The target was an XRE family transcriptional regulator from Cytophagales.

Target sequence: MTQQQFMDFFQDVLISVYANIRDLREKQGFADPEEQDYLRGRLVSYEEILELFRMSARDTGINSRELGL

Starting nanobody, numbered sequentially along the chain: EVQLVESGGGLVQPGRSLTLSCAASGFTVELYIMGWYRQAPGKQRELVAAIMGNATRYADSVKGRFTISRDNAKNSIYLQMNSLRPEDTALYYCALNLENYLSTNDAKWSYWGQGTQVTVSS

Modelled complex:
Amino acid sequence: MTQQQFMDFFQDVLISVYANIRDLREKQGFADPEEQDYLRGRLVSYEEILELFRMSARDTGINSRELGL
Amino acid sequence: EVQLVESGGGLVQPGRSLTLSCAASGFTVELYIMGWYRQAPGKQRELVAAIMGNATRYADSVKGRFTISRDNAKNSIYLQMNSLRPEDTALYYCALNLENYLSTNDAKWSYWGQGTQVTVSS
């Protein structure tokens, strides 16, 4: 695996993560109140995972903005 | 009612630059995976670049030379093409992917522009 292949893999996953977050936020606009806690929980989970990547990037000296974080 | 209109193509000499634009209507570009494809004569369409959020993906052949960007106020995406080569000659398409997963399979992209021709030749 080349460094370029790894970066492509990472960007592909991140693109998909952002798309899922936008989908969940759109669903919050019309979801029933009973479903809102579920959607909020999923959004929090995505944000917590993204924050783990940002913190790890900082701790290893990687500029998270250059990774699209 | 979804429309994608490409512009900015043309005939340029090798080593020069071009900026392609894609004006979108009927949806908000910020909310979706957007991309540029190209098709050279006799070849299959290939993904050149994609963007969603802060993340971008490029074909190996254009990395370091091409940059995709998004202007949410103009509801548009762009492709800055630097250091153009004859092998970049192709019809360039703007495309919209409605899935929540990036795929390079062009069948997964729902809407396409009509294309703008880029020809790199002396």

All structures and binding outcomes here were predictions, with no experimental support.

The first mutant, G53A+N54G+T56I+E99R, altered CDR2 and CDR3. Binder Gly53 and Glu99 had grazed target Tyr18 and Ala19, respectively, while Asn54 had rested on target Gly68 and Thr56 had made a backbone hydrogen bond to target Gln11. Relative to the starting design, the first incumbent, predicted binding deteriorated. No reliable pose emerged, and no single replacement could be blamed.

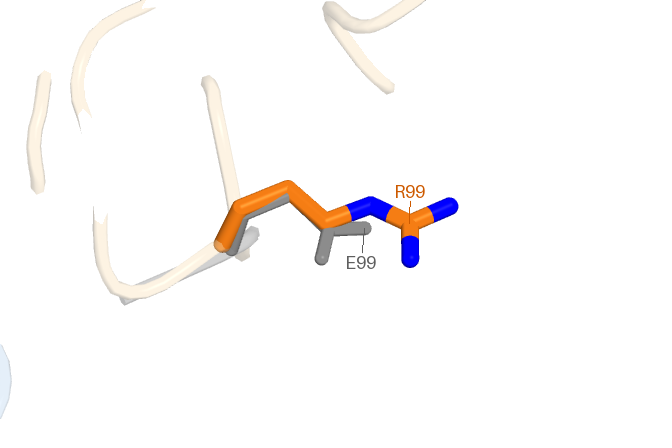
E99R laid onto the earlier pose, old side chain gray and new orange, with no target residue (blue in other close-ups) near enough to draw. In every panel, a dashed line is a polar contact in that particular model; a bond that most other predictions lack is treated as absent in the text.

E99F alone put an aromatic ring where the binder's glutamate had brushed target Ala19. Its computed affinity, set against the incumbent, came out behind. The complex could not be modelled confidently, and so faint an original contact did little to explain the loss, though bulk may have been unwelcome here.

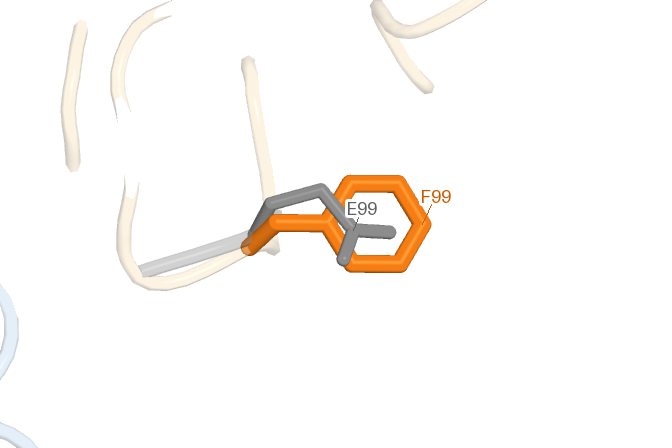
E99F, with no target residue close enough to show.

L102F changed a CDR3 leucine that lay against target Asp12 and Ile15 and made a backbone hydrogen bond to target Ser16. With the incumbent as reference, predicted affinity increased. Binder Phe102 kept the same partners, while Asn54 gained contact with target Tyr18 and Thr56 lost its bond to target Gln11. The larger, flat ring probably covered this patch of helix more fully. L102F was carried forward.

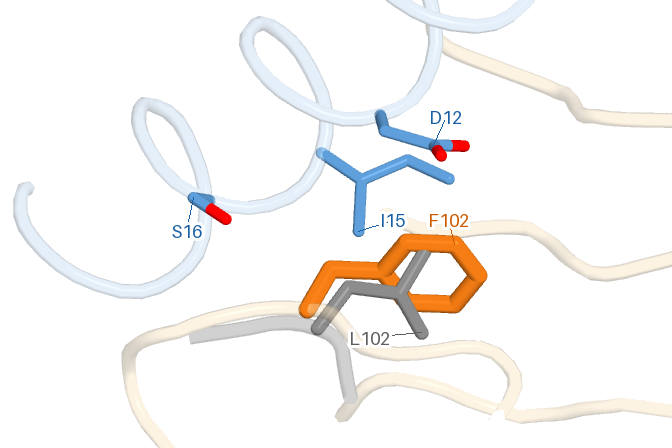
L102F beside target Asp12, Ile15 and Ser16.

I33D replaced a CDR1 isoleucine that sat on target Ile15 and Ala19. Given this change, the mutant was expected to fall far short of the incumbent in binding. It had no dependable pose. A carboxylate would likely pay heavily for shedding water against nonpolar side chains that offered no hydrogen bonds in return.

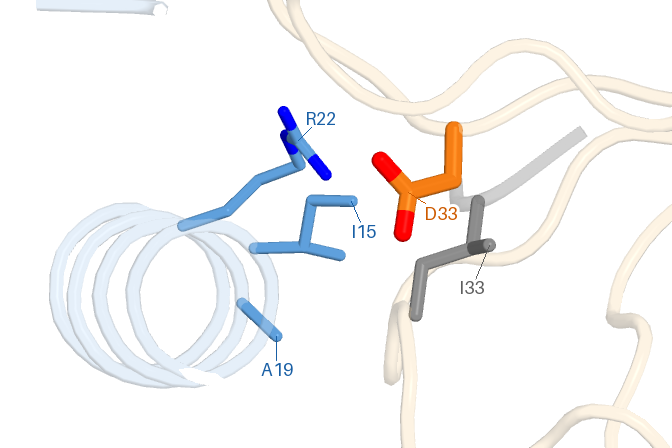
I33D with target Ile15, Ala19 and Arg22.

M52T shortened a CDR2 methionine that stretched across target Ile15, Tyr18, Ala19 and Arg22. Carrying it, the binder was greatly impaired in predicted binding relative to the incumbent. No convincing complex was found. Threonine, short, branched and partly polar, presumably could not cover the surface that the flexible methionine had reached.

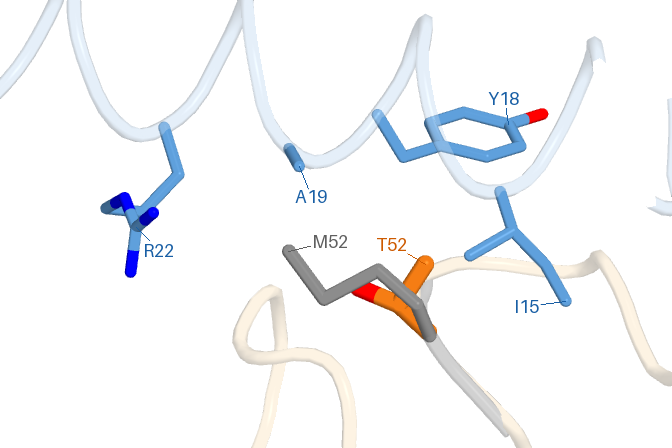
M52T with target Ile15, Tyr18, Ala19 and Arg22.

Y32L+G53F+L98M+F102Q involved every CDR. Binder Tyr32 had leaned on target Arg22, which Leu98 only skimmed; Gly53 had grazed target Tyr18, and Phe102 had engaged target Asp12, Ile15 and Ser16. Relative to the incumbent, modelled binding deteriorated sharply, and the pose was uncertain. Losing the ring at binder position 102 was a plausible cause, but was not isolated.

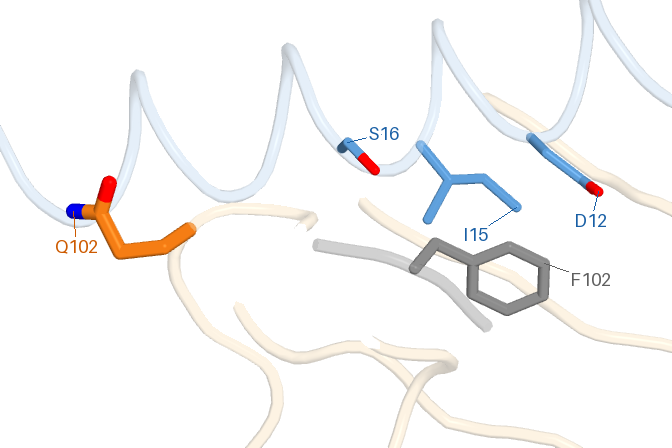
F102Q laid onto the earlier pose, near target Asp12, Ile15 and Ser16.

I33W enlarged the binder isoleucine that contacted target Ile15 and Ala19. This mutant's predicted affinity came out far behind the incumbent's, with no trustworthy pose. Together with I33D, it suggested that the site required moderate size as well as nonpolar character.

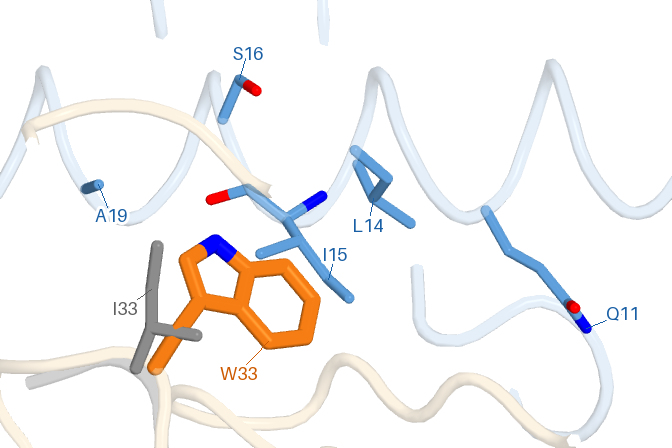
I33W superposed on the earlier pose, with target residues including Leu14, Ile15 and Ala19.

F102T removed the binder ring that covered target Asp12 and Ile15, beside the backbone bond to target Ser16. Computed affinity decreased steeply from that of the incumbent, and the binder could not be placed with confidence. The order of phenylalanine, then leucine, then threonine pointed to a need for ample hydrophobic surface.

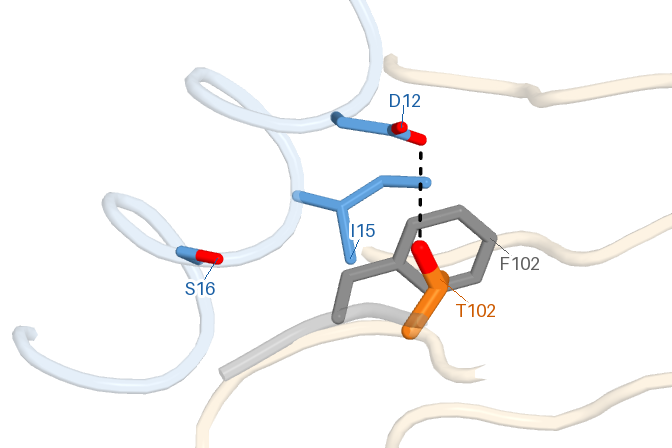
F102T beside target Asp12, Ile15 and Ser16.

Next came Y32E+G53L+A55D+Y58N. Binder Tyr32 had contacted target Arg22, and Ala55 had nestled among target Leu14, Ile15 and Tyr18; binder Gly53 and Tyr58 had only brushed target Tyr18 and Asp8, respectively. The mutant was expected to bind far less well than the incumbent, and gave no reliable pose. A charge in the nonpolar surroundings of binder position 55 may have been costly, although the other replacements could have contributed.

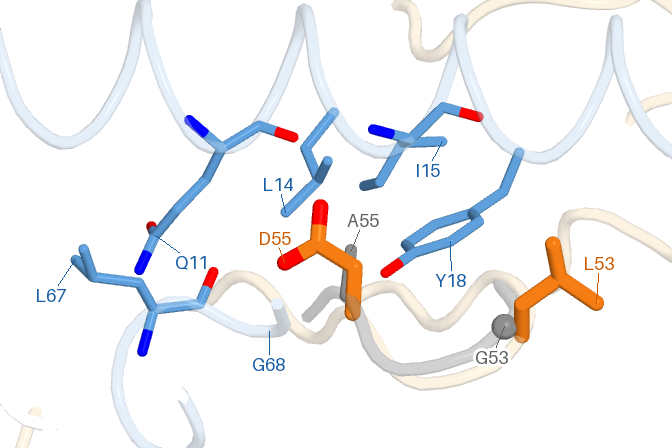
A55D and G53L laid onto the earlier pose, with target residues including Leu14, Ile15 and Tyr18.

E99G deleted a binder side chain that only just reached target Ala19 and Arg22. Carrying it, the binder was improved over the incumbent in predicted binding. Gly99 formed a backbone hydrogen bond to target Arg22, and binder Thr56 recovered its bond to target Gln11, while binder Met52 and Asn54 lost contact with target Arg22 and Tyr18, respectively. Removing a long, little-used side chain probably let the loop settle against the helix, consistent with the result for E99F. This mutant became the incumbent.

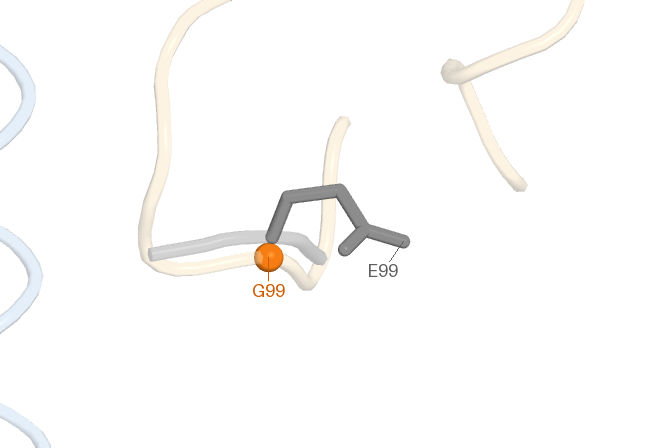
E99G, with no target residue within drawing range.

M52Q put an amide in place of the binder methionine, which now touched target Ile15, Tyr18 and Ala19. Relative to the incumbent, predicted binding deteriorated. Gln52 still reached target Tyr18 and Ala19 but lost Ile15. Length apparently preserved part of the fit, as it had not with the shorter threonine, but a polar tip seemed a poor partner for isoleucine.

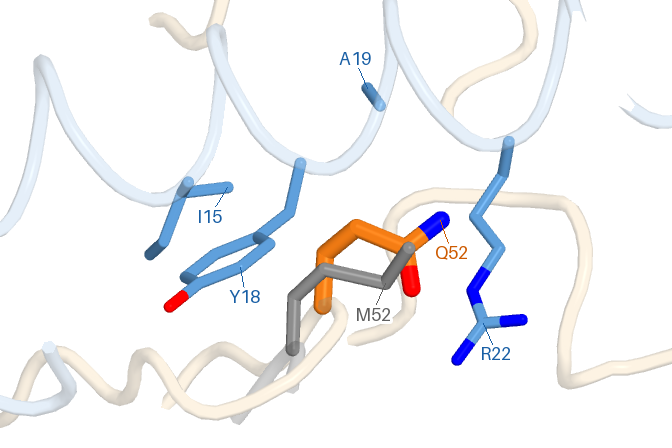
M52Q with target Ile15, Tyr18, Ala19 and Arg22.

L31W+N54G+G99N+N100S followed. Binder Leu31 and Gly99 had made backbone hydrogen bonds to target Arg22, and Asn54 had rested on target Gly68. Binder Asn100 had lain against target Ala19 and Asn20, hydrogen bonding to Asn20 and Asp23 on the same helix. The mutant's computed affinity, set against the incumbent, came out ahead.

Binder Trp31 and Asn99 retained the backbone bonds to target Arg22, while Gly54 only skimmed target Tyr18 and Gly68. Binder Ser100 kept the packing and a backbone bond to target Asn20, but lost the side-chain bonds to target Asn20 and Asp23. These contacts did not explain the gain, and no replacement could be credited alone. All four passed into the new incumbent.

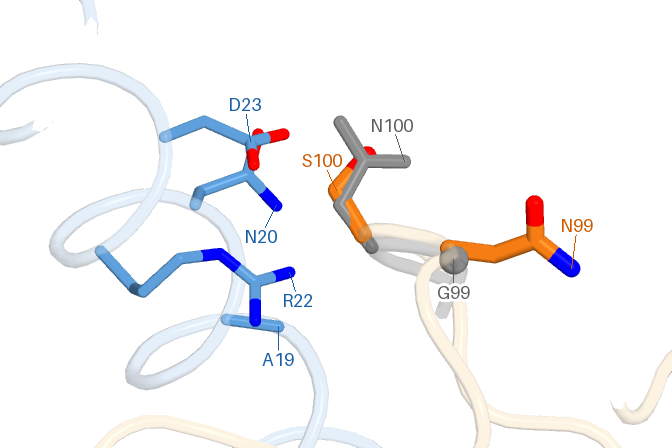
N100S and G99N with target Ala19, Asn20, Arg22 and Asp23.

Y32R+I33D+T56D+R57K placed charged residues in CDR1 and CDR2. Binder Tyr32 had contacted target Arg22 and hydrogen bonded to target Glu26, Ile33 had covered target Ile15 and Ala19, Thr56 had bonded to target Gln11, and Arg57 had formed salt bridges with target Asp8 and Asp12. With the incumbent as reference, predicted affinity decreased greatly, and no credible pose remained. I33D, damaging by itself earlier, may have been enough to cause this.

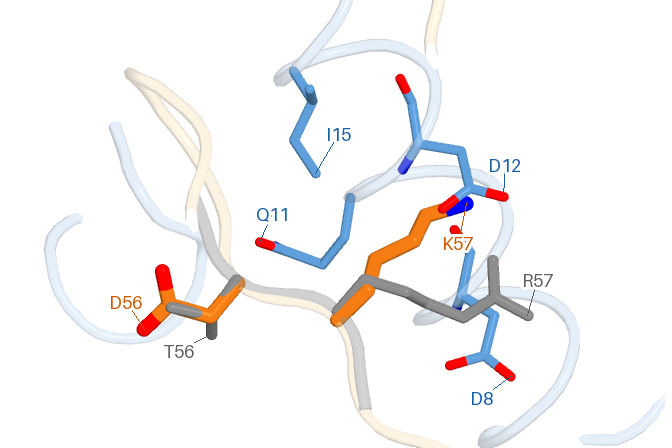
R57K and T56D laid onto the earlier pose, with target Asp8, Gln11, Asp12 and Ile15.

T56L exchanged the binder threonine whose contact was a backbone hydrogen bond to target Gln11. Given this replacement, the mutant was expected to roughly equal the incumbent in binding. Leu56 kept the bond, which evidently did not need the threonine hydroxyl. The incumbent stayed.

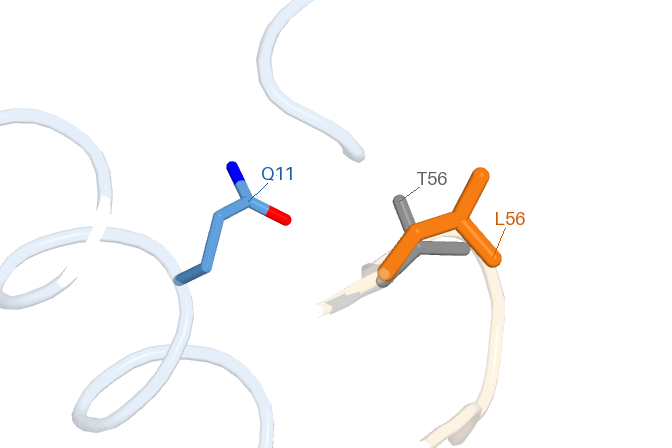
T56L beside target Gln11.

N105D added a negative charge at a CDR3 position with no lasting target contact. Carrying it, the binder was essentially unchanged from the incumbent in predicted binding. Asp105 found no steady partner either, which probably explained the indifference, and it was not kept.

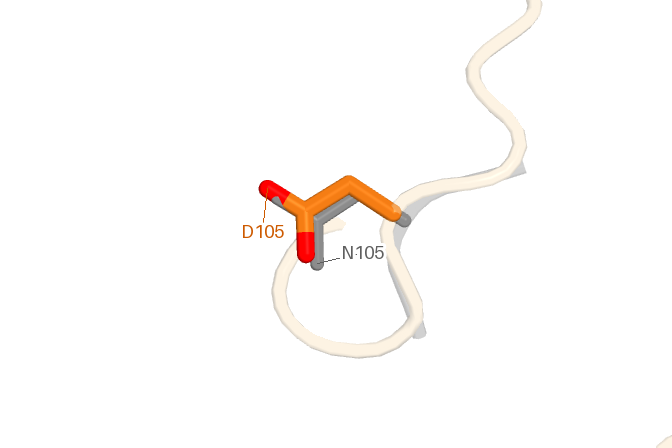
N105D, with no target residue near enough to appear.

G53F+R57K+N99V+F102Y altered CDR2 and CDR3. Binder Gly53 had grazed target Tyr18, Arg57 had paired with target Asp8 and Asp12, Asn99 had made a backbone bond to target Arg22, and Phe102 had engaged target Asp12, Ile15 and Ser16. Relative to the incumbent, computed binding deteriorated severely, leaving no dependable pose. Lysine preserved the charge but lacked arginine's broad guanidinium group, so it may have bridged the aspartates poorly. Its effect could not be separated from the rest.

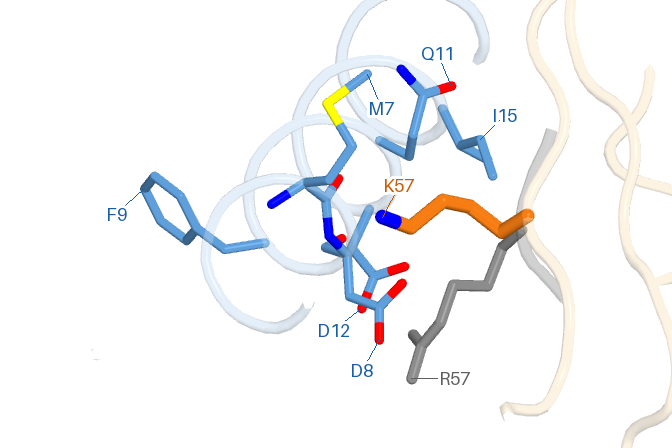
R57K superposed on the earlier pose, with target residues including Asp8, Gln11 and Asp12.

T56I gave a branched hydrocarbon side chain to the binder residue that bonded to target Gln11. Its predicted affinity came out about even with the incumbent's. The backbone bond persisted, again suggesting that the side chain mattered little. Threonine was retained.

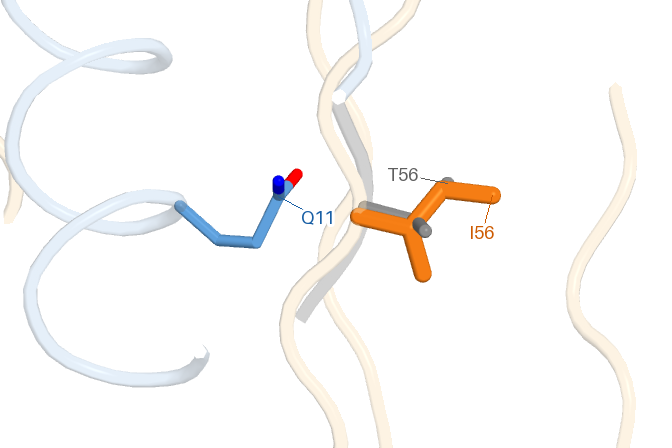
T56I beside target Gln11.

A55L enlarged the binder alanine that now sat against target Leu14 and Tyr18. Modelled affinity decreased sharply from that of the incumbent. Leu55 touched target Leu14, Ile15, Tyr18 and Gly68, and binder Trp31 gained packing against target Arg22. However, binder Arg57 lost its packing against target Asp12, and Asn99 its backbone bond to target Arg22. The larger side chain may have wedged the binder out of position, adding local contacts at the expense of distant ones.

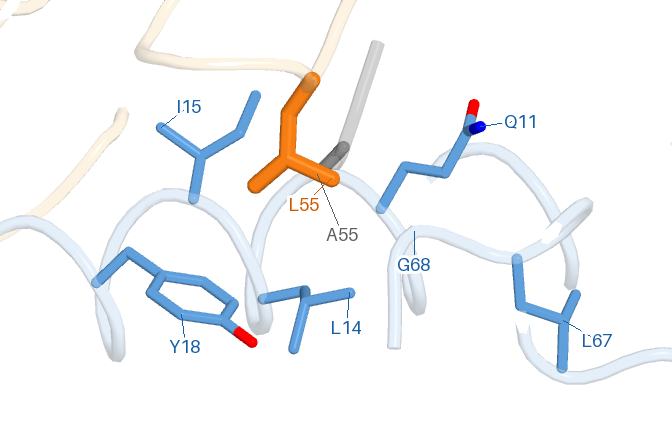
A55L with target residues including Leu14, Ile15, Tyr18 and Gly68.

G53M added a long side chain where the binder's glycine had scarcely met target Tyr18. The mutant was expected to bind about as well as the incumbent. Met53 lay against that tyrosine without evident benefit and was not adopted. Glycine thus appeared dispensable here, a caution against blaming this position for the earlier combined mutants.

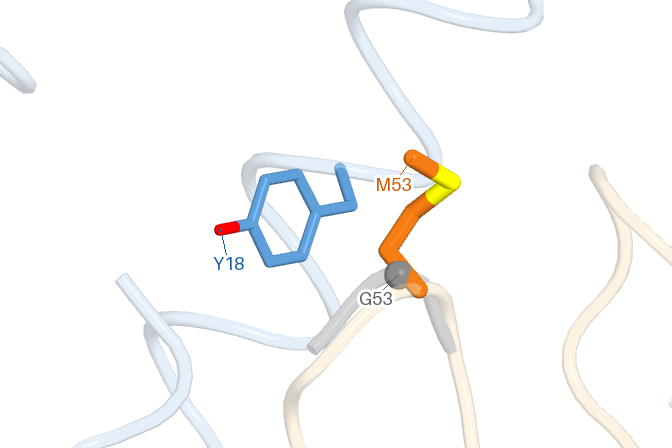
G53M beside target Tyr18.

The best design overall differed from the start by L31W+N54G+E99N+N100S+L102F. It had a confidently modelled interface and was predicted to bind far better than the starting nanobody.

Final sequence: EVQLVESGGGLVQPGRSLTLSCAASGFTVEWYIMGWYRQAPGKQRELVAAIMGGATRYADSVKGRFTISRDNAKNSIYLQMNSLRPEDTALYYCALNLNSYFSTNDAKWSYWGQGTQVTVSS

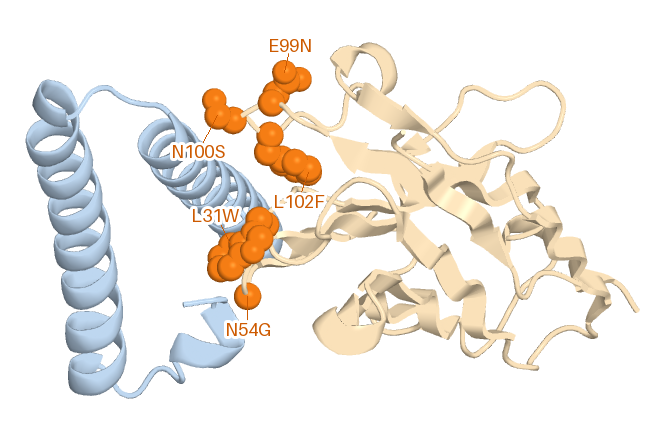
The final complex, target pale blue and binder pale orange, with side chains that differ from the start as orange spheres.

The predictions favored a binder that covered the target's helical patch of Leu14, Ile15, Tyr18 and Ala19 with nonpolar side chains of well-matched size: isoleucine at binder position 33, flexible methionine at 52, small alanine at 55 and phenylalanine at 102. At one end, the best design paired its Arg57 with target Asp8 and Asp12, and its Lys63 with target Asp8. At the other, its Tyr32 met target Arg22 and Glu26. None of these flanking binder residues was tested alone.

Backbone hydrogen bonds tied binder positions 31 and 99 to target Arg22, 56 to target Gln11, 100 to target Asn20 and 102 to target Ser16. Binder position 99 did best with glycine or, in combination, asparagine, while 53, 56 and 105 tolerated the single replacements tried. The changes to avoid in the binder, according to the predictions, were charge or great bulk at 33, polar residues at 52, a small polar residue at 102, a larger side chain at 55 and an aromatic ring at 99.